# Substitutions in a nanobody designed against a cyclodeaminase/cyclohydrolase domain

The target is a cyclodeaminase/cyclohydrolase domain-containing protein from Syntrophobacteraceae, possibly a single domain of it. The site is a largely helical surface with both charged and hydrophobic side chains, and the binder is a 117-residue nanobody.

Target sequence: MQTDDAFLDALRKPRPDPGGGSAAAHGALMALCLLEKVVVLEKNRTHAARDKRGWWDGTLEELRRLEDDLKGLRTEDVAAYRRLASALKAENPDQGRDDAAEAALRVPLAIMETAAEALRTAAAVGRRCAIHLRADVAVAVEFLGSAVQAAYWIARANALLVQNPERQTRLVHIVRQGRDAGARRWRAVRRELEKDGEARRR

Starting binder: QVQLVESGGGLVQAGGSLRLSCAASGISLSDYIMAWYRQDPGKQRALVARIESFDFTTYDDSVKGRFTISRDNAKNTVHLQMNSLKPEDTAVYYCNAEKRGSREQYWGQGTQVTVSS

Predicted starting complex, target first:
């Protein structure tokens, strides 16, 4: 049984965590692993000038940092939920409820931002990788775009827990802007991959 | 060549206000996490305020409610509105830019803020 099955088992249990935020991060992690695979394959195949290999090395390091960030966010999503749940149960809930909800919002927003940045890197990889690897890049792009959308729903839910109306309105706006920015990048990268695939088949 | 140039510092009486600006060239701030740090003599730089590329903001507890970070992507600037200033806010303030997944950070030269009692 593979290690990934343990996370899936945890997700299906009737417990509040890990939940949708951790799942969104996990989907983005699968995408990053696919991109790292593509980059390593290209790095090993490239025997041309050292600057070409250097680009793949730098890109691999970037992807690994994004992966480390997402692993941290996957774990932090659980911790932020537990802190929020504790704040909601406290005898003086107004003393930190909105602050706890806003703090919990940071995690899904960071997942959205990290997935959106990974989309930029995926586009750069797709432009440079061998044609036969482009399908895996496209799969990664779809997982990353979906992670933005999935994390949006978690961010929205947390923003709506904020009771102060002016704070809630500002936070909902930020969350929607993050979703829209990520969706625009997702569409742009998808268009690039589709155009390049069509040109090369000729 | 990336440059961050801070302005707006100076001497102000306790209870007063200042607005710091950071103008960027060589990068588009819309893709960056922007922050203000401050440094007391003999200490390490400490985070004051941070604004994510999606405009989510985070503040050090000592400045919450008094300071506001904002960005203007059209002008490629980030600002720190500092209200109800205290002598403890006296420091050199630095603008910082970083991007997720990148090793590179950019720093301004700093601007002095001095709050007299």
């Amino acid at each position: 049984m593979q290690t990934d099955d343990a996370f899936l088992d945890a997700l299906r249990k009737p417990r509040p965590d890990p939940g949708g935020g951790s799942a969104a991060a996990h989907g983005a992690l699968m995408a990053l692993c696919l991109l790292e695979k593509v980059v390593v394959l290209e790095k090993n195949r490239t025997h041309a000038a050292r600057d070409k290999r250097g680009w793949w090395d730098g890109t691999l390091e970037e992807l690994r940092r994004l992966e480390d960030d997402l692993k941290g966010l996957r774990t932090e999503d659980v911790a932020a939920y537990r802190r929020l749940a504790s704040a909601l149960k406290a005898e003086n809930p107004d003393q930190g409820r909105d602050d706890a909800a806003e703090a919990a919002l940071r995690v899904p927003l960071a997942i959205m931002e990290t997935a959106a940045e990974a989309l930029r890197t995926a586009a750069a990889v797709g432009r440079r990788c061998a044609i036969h690897l482009r399908a895996d890049v496209a799969v990664a792009v779809e997982f990353l775009g979906s992670a933005v959308q999935a994390a949006y729903w978690i961010a929205r839910a947390n923003a709506l827990l904020v009771q102060n109306p002016e704070r809630q309105t500002r936070l909902v706006h930020i969350v929607r802007q993050g979703r829209d920015a990520g969706a625009r990048r997702w569409r742009a990268v998808r268009r690039e991959l589709e155009k390049d695939g069509e040109a090369r088949r000729r | 060549q990336v440059q961050l140039v801070e302005s707006g510092g100076g001497l102000v009486q306790a209870g007063g206000s200042l607005r710091l600006s950071c103008a960027a060239s060589g990068i588009s701030l819309s893709d960056y996490i922007m922050a203000w740090y401050r440094q007391d003599p003999g200490k390490q730089r400490a985070l004051v305020a941070r604004i994510e590329s999606f405009d989510f903001t985070t503040y050090d507890d000592s400045v919450k409610g008094r300071f506001t970070i904002s960005r203007d992507n059209a002008k490629n600037t980030v600002h720190l509105q500092m209200n109800s200033l205290k002598p403890e806010d006296t420091a050199v303030y630095y603008c910082n830019a970083e991007k997720r997944g990148s090793r590179e950070q950019y720093w301004g030269q700093g601007t002095q803020v001095t709050v007299s009692s």

All structures and binding outcomes here are computed predictions, with no measurements behind them. Numbering is sequential along each chain and follows no antibody scheme.

The starting design, which is the first running best, uses all three complementarity-determining regions (CDRs). In CDR1, D31 forms salt bridges with target R120 and R185. In CDR2, F54 and F56 rest on a patch that includes target L105, L109 and M112. In CDR3, R100 pairs with target E113.

## Step 1: S53D

When S53D is introduced into the running best, predicted binding is greatly weakened. S53 in CDR2 only grazes target E113, and the aspartate variant has no reliable pose. Repulsion is a plausible cause, since binder E52 already places a negative charge near that glutamate. The substitution is dropped.

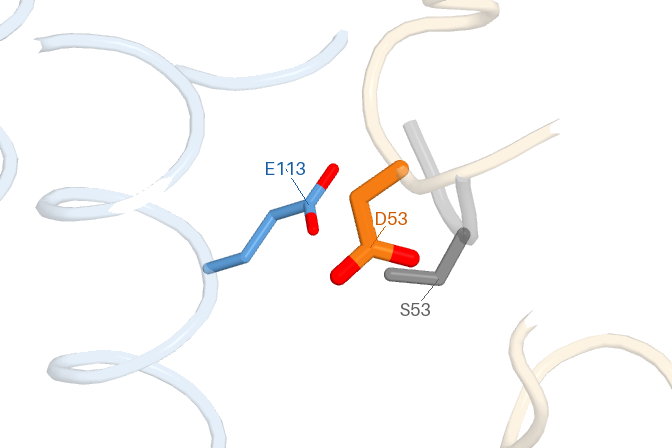
S53D is overlaid on the earlier pose near target E113, with the old side chain gray, the new one orange and the target blue. The close-ups each come from a single predicted structure, whose polar contacts are dashed; the text counts only contacts that most of the models share.

## Step 2: S53G

When S53G is modeled, the complex is destabilized. The light contact with target E113 gives way to an uncertain placement of the binder. Glycine adds no charge, so extra flexibility in CDR2 may be responsible. S53 stays.

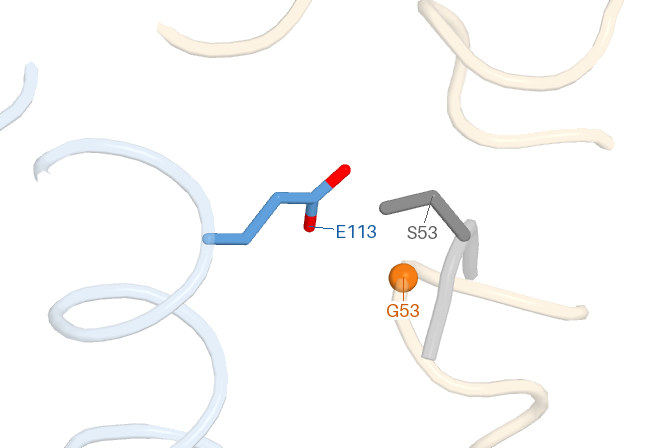
S53G is shown with target E113.

## Step 3: D31T/F56M

The D31T/F56M variant is set against the running best, and its predicted binding is far superior. T31 gives up the salt bridges to target R120 and R185 and merely brushes D69 and E117. M56 keeps the phenylalanine's contacts with target L105, R106 and L109, while exchanging E102 and L171 for I174.

The binder also shifts. Its E52 leaves the like charge of target E113 for a salt bridge with R106, although binder R50 now approaches that arginine too. Binder K99 moves away from target E117 and R120. Better charge pairing in the new pose may explain the gain, but neither substitution can be credited alone. Both are carried forward.

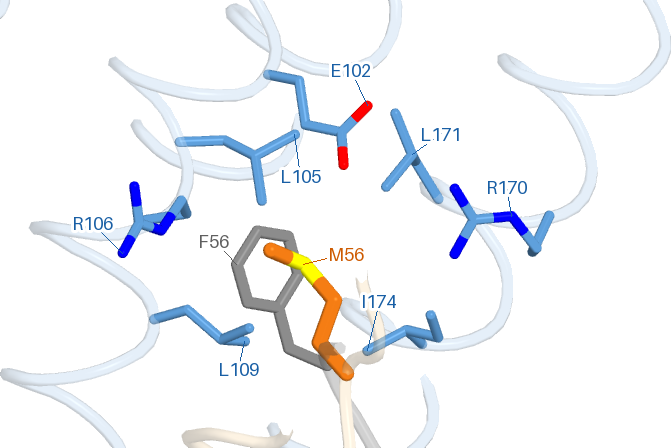
F56M is shown among target L105, R106, L109 and I174.

## Step 4: I33D/R100Y

Carrying I33D/R100Y, the binder is expected to attach much less firmly. I33 in CDR1 lightly touches target R106, while R100 forms salt bridges with target D69 and E113 and a hydrogen bond with T114. The variant cannot be placed with confidence. Tyrosine cannot replace those charge pairs, though the aspartate at 33 may also contribute. Neither substitution is kept.

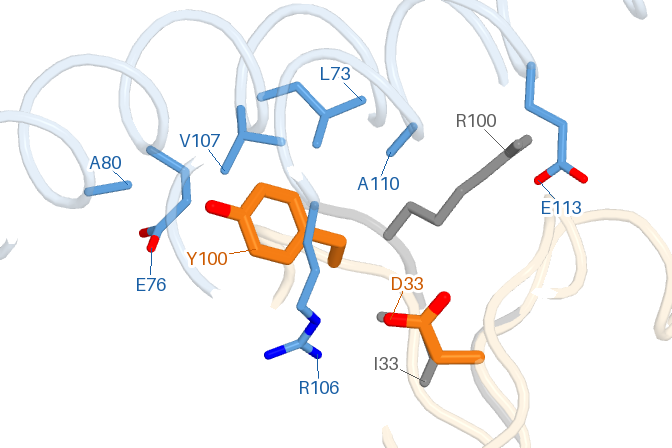
I33D/R100Y is overlaid on the earlier pose, with target L73, R106, A110 and E113.

## Step 5: S53Y/M56Y

When S53Y/M56Y is introduced, predicted binding is sharply weakened. In the running best, S53 lies against target L109 and hydrogen-bonds to E113, and M56 sits among target L105, R106, L109 and I174. No dependable pose emerges with the tyrosines. One or both rings may crowd this close-fitting region, and the pair is discarded.

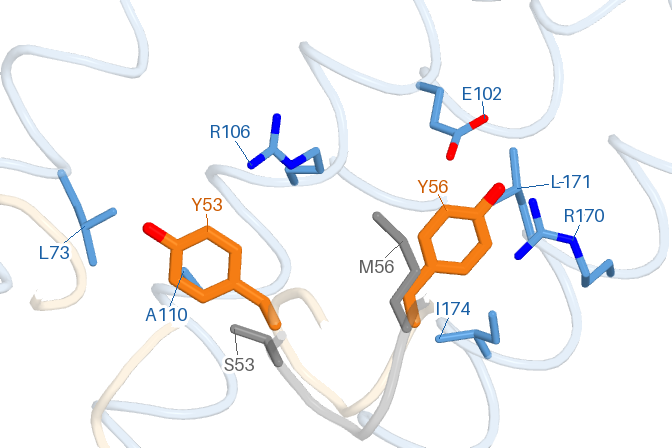
S53Y/M56Y is overlaid on the earlier pose, with target R106, A110, L171 and I174.

## Step 6: T57I

When T57I is modeled, the complex is strongly destabilized. T57 in CDR2 has a backbone hydrogen bond with target R170, whereas the variant has no well-defined position on the target. Isoleucine offers the same backbone groups, so the contacts do not readily explain the loss. T57 is retained.

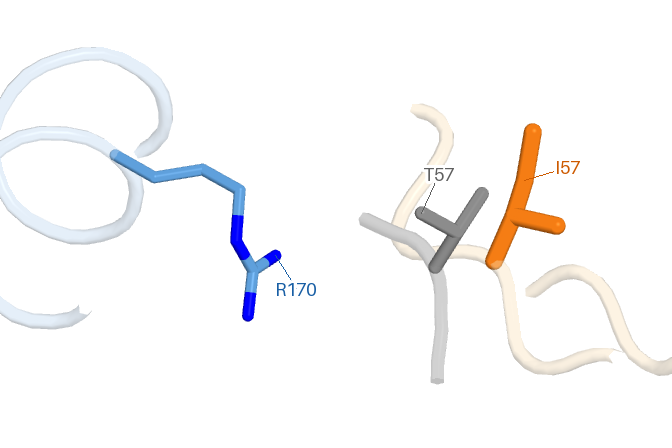
T57I is shown with target R170.

## Step 7: K99S/S102Y

Set against the running best, the K99S/S102Y variant is superior in predicted binding. In CDR3, K99 surrenders salt bridges with target D68 and D69, leaving S99 in faint contact with D69. S102 has no stable partner, but Y102 lies against target L73 and E76.

Binder R103 gains a salt bridge with target D68 and binder R100 reaches A110, while the backbone hydrogen bonds of binder F54 and T57 disappear. The ring probably adds useful packing as R103 takes over part of the lysine's role, although the substitutions are not tested separately. Both enter the running best.

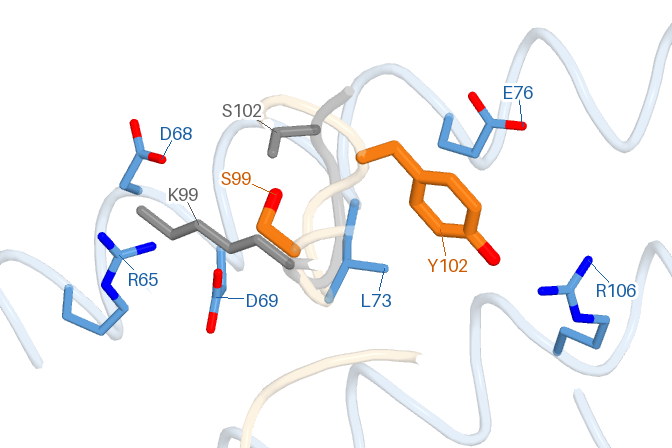
K99S/S102Y is shown with target D68, D69, L73 and E76.

## Step 8: T57I

Carrying T57I, the updated binder is predicted to attach about as firmly as the running best. Threonine and isoleucine both barely reach target R170. The backbone hydrogen bond is already absent, which may be why the substitution costs so much less than in step 6. Its effect evidently depends on the rest of the design. It is not adopted.

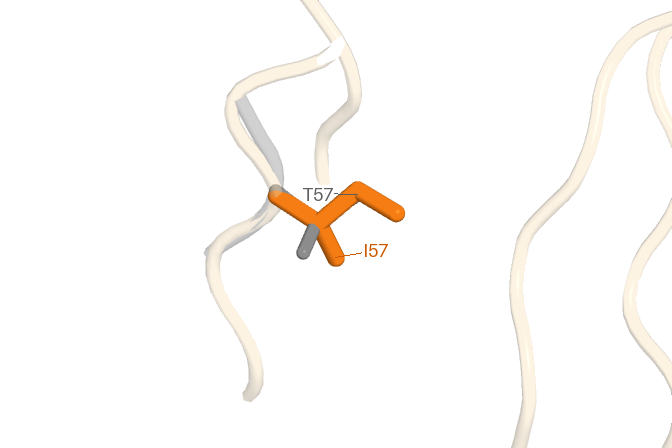
T57I is shown with no target residue near enough to draw.

## Step 9: R50M

When R50M is introduced into the running best, predicted binding is weakened. R50 in CDR2 rests against target R106 despite their shared charge, and M50 scarcely reaches it. Binder T58 gains a hydrogen bond to R106, but binder M56 loses contact with target L109. The lost packing appears to outweigh any relief from repulsion, and R50 stays.

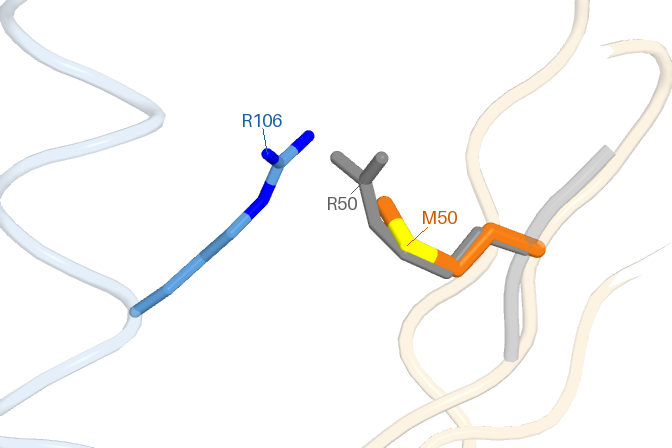
R50M is shown with target R106.

## Step 10: L29V

When L29V is modeled, the complex is stabilized. Neither side chain at this CDR1 position makes a lasting target contact. Elsewhere, backbone hydrogen bonds return between binder F54 and target E113, and between binder T57 and target R170. The smaller residue may act indirectly by changing how the loops settle. L29V is carried forward.

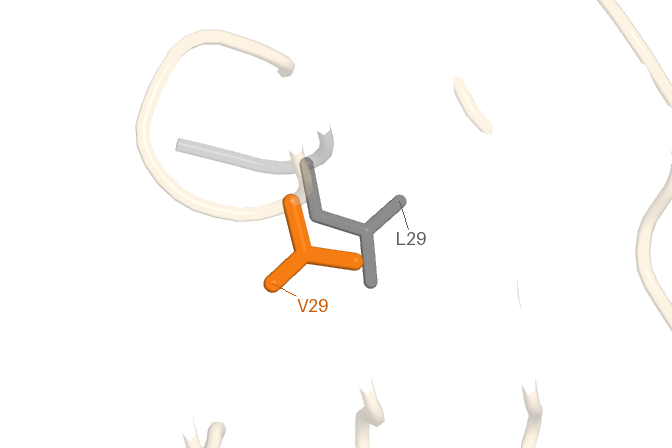
L29V is shown with no target residue near enough to draw.

## Step 11: Y102S/R103S

Compared with the running best, the Y102S/R103S variant is far inferior in predicted binding. Y102 covers target L73 and E76, while R103 lies against target G72 and pairs with D68. Neither serine holds a steady contact, and binder R50 also loses its packing against target R106. Serine seems too short to reach the helix from these positions. The pair is dropped.

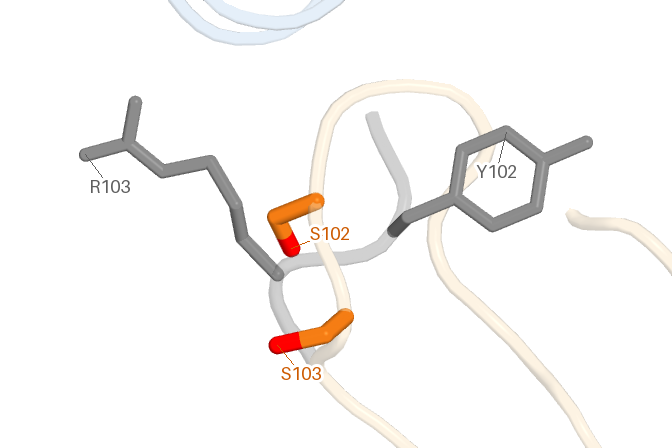
Y102S/R103S is shown with the old binder overlaid on the new pose and no target residue near enough to draw.

## Step 12: S53P/G101L

Carrying S53P/G101L, the binder is expected to attach far less firmly. S53 contacts target L109 and hydrogen-bonds to E113, and G101 in CDR3 skims target D69, G72 and L73. The variant yields no trustworthy pose. Proline removes the hydroxyl and constrains the backbone, while leucine may crowd the helix, so either could be responsible. Neither is kept.

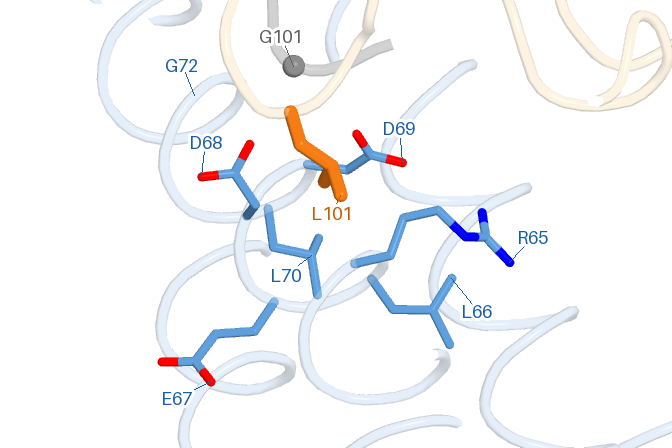
G101L is overlaid on the earlier pose, with target L66, D68, D69 and G72.

## Step 13: F54N/T57E

When F54N/T57E is introduced, predicted binding is greatly weakened. F54 nestles against target L109, M112, E113 and G178, and both F54 and T57 make backbone hydrogen bonds to the target. The variant's placement is uncertain. Losing an aromatic ring from a largely nonpolar patch is a likely cause, but a role for the new charge at 57 cannot be excluded. The running best is unchanged.

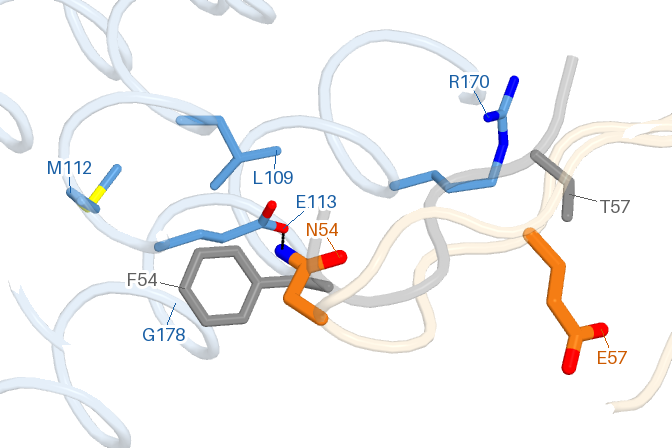
F54N/T57E is shown with target L109, M112, E113, R170 and G178.

## Step 14: R100N/R103V

When R100N/R103V is modeled, the complex is severely destabilized. R100 now forms salt bridges with target D69, E113 and E117 and a hydrogen bond with T114, while R103 pairs with target D68. No reliable pose remains, probably because the shorter, neutral replacements cannot complement this acidic surface. Both arginines stay.

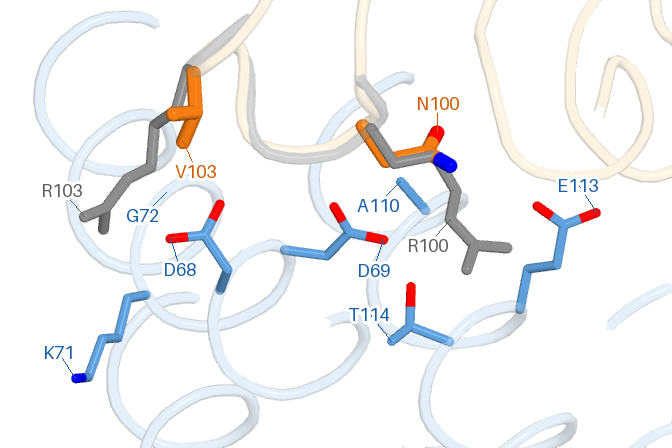
R100N/R103V is overlaid on the earlier pose, with target D68, D69, E113 and T114.

## Step 15: I33P/R103M

The I33P/R103M variant is set against the running best, and its predicted binding is far inferior. I33 only grazes target R106, whereas R103 engages target D68 and G72. The variant cannot be positioned reliably. Methionine forfeits a salt bridge and proline may distort the end of CDR1, but their effects are not separated. The pair is discarded.

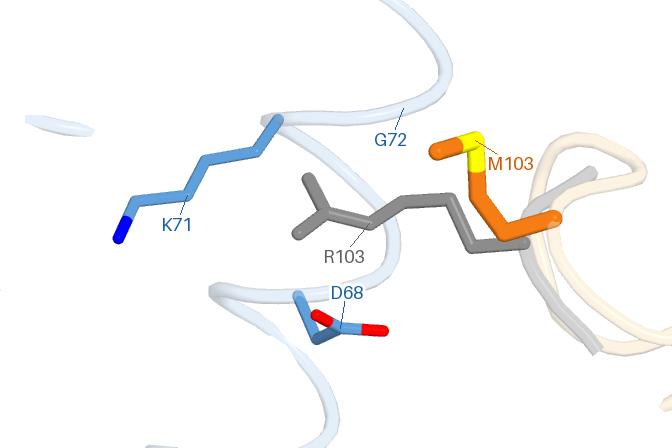
R103M is overlaid on the earlier pose, with target D68, K71 and G72.

## Step 16: M56L/R103N

Carrying M56L/R103N, the binder is predicted to attach with roughly equal firmness. Of the methionine's target contacts, L56 keeps only L109. N103 replaces the salt bridge to target D68 with a hydrogen bond to that residue's backbone. Binder F54 and T57 lose their backbone hydrogen bonds, and binder E104 is no longer close to the like charge of D68.

Reduced repulsion may offset some losses, though the contacts do not fully explain the tie. The R103 salt bridge seems dispensable here, which suggests that R100N and I33P matter in steps 14 and 15. The pair is not adopted.

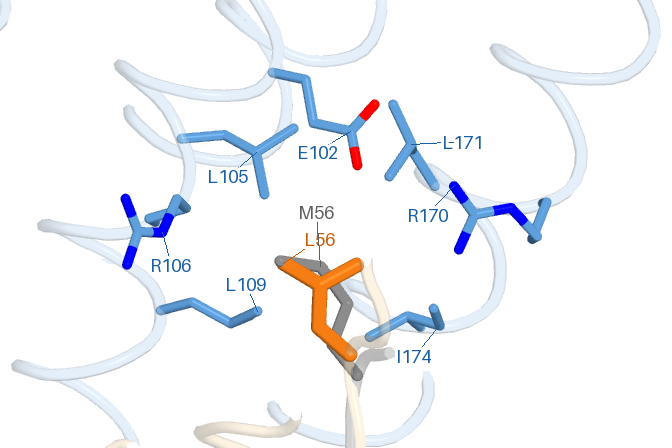
M56L is shown among target L105, R106, L109 and I174.

## Final design: L29V/D31T/F56M/K99S/S102Y

The best design overall is the one reached in step 10. Its predicted binding is far better than that of the starting design, and its interface is modeled with confidence.

Final binder: QVQLVESGGGLVQAGGSLRLSCAASGISVSTYIMAWYRQDPGKQRALVARIESFDMTTYDDSVKGRFTISRDNAKNTVHLQMNSLKPEDTAVYYCNAESRGYREQYWGQGTQVTVSS

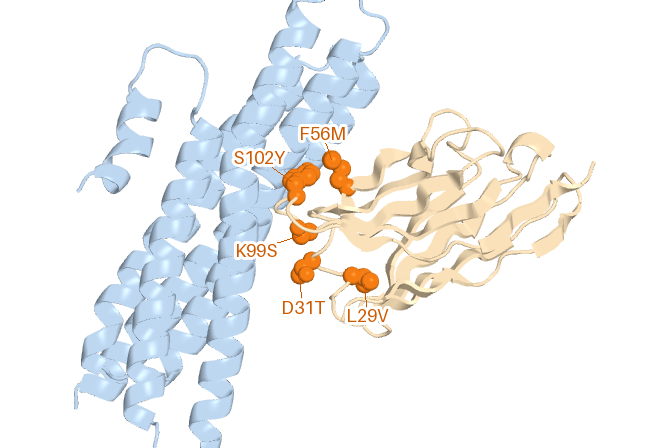
The final complex is shown with the target pale blue, the binder pale orange and the side chains that differ from the start as orange spheres.

## What the predictions favor

On the hydrophobic patch around target L105, L109, M112 and I174, the predictions favor a CDR2 with an aromatic ring at 54 and a flexible nonpolar residue at 56. Methionine serves there, and leucine is tolerated alongside R103N. Position 53 favors a small, neutral serine that can hydrogen-bond to target E113. Binder E52 and R50 both engage target R106, by a salt bridge and by packing.

Facing the acidic target residues D69, E113 and E117, the predictions favor a long, positive side chain at binder position 100. They also favor tyrosine at 102 against target L73 and E76, and a polar residue at 103 that reaches target D68. Away from the main contacts, valine is preferred to leucine at binder position 29, while T31 and S99 are supported only as members of pairs.

The predictions disfavor aspartate or glycine at 53 and methionine at 50, and isoleucine at 57 is neutral at best. Paired substitutions also argue, less specifically, against proline at 33 or 53, added bulk at 53 or 101, and the removal of F54, R100 or the Y102/R103 pair.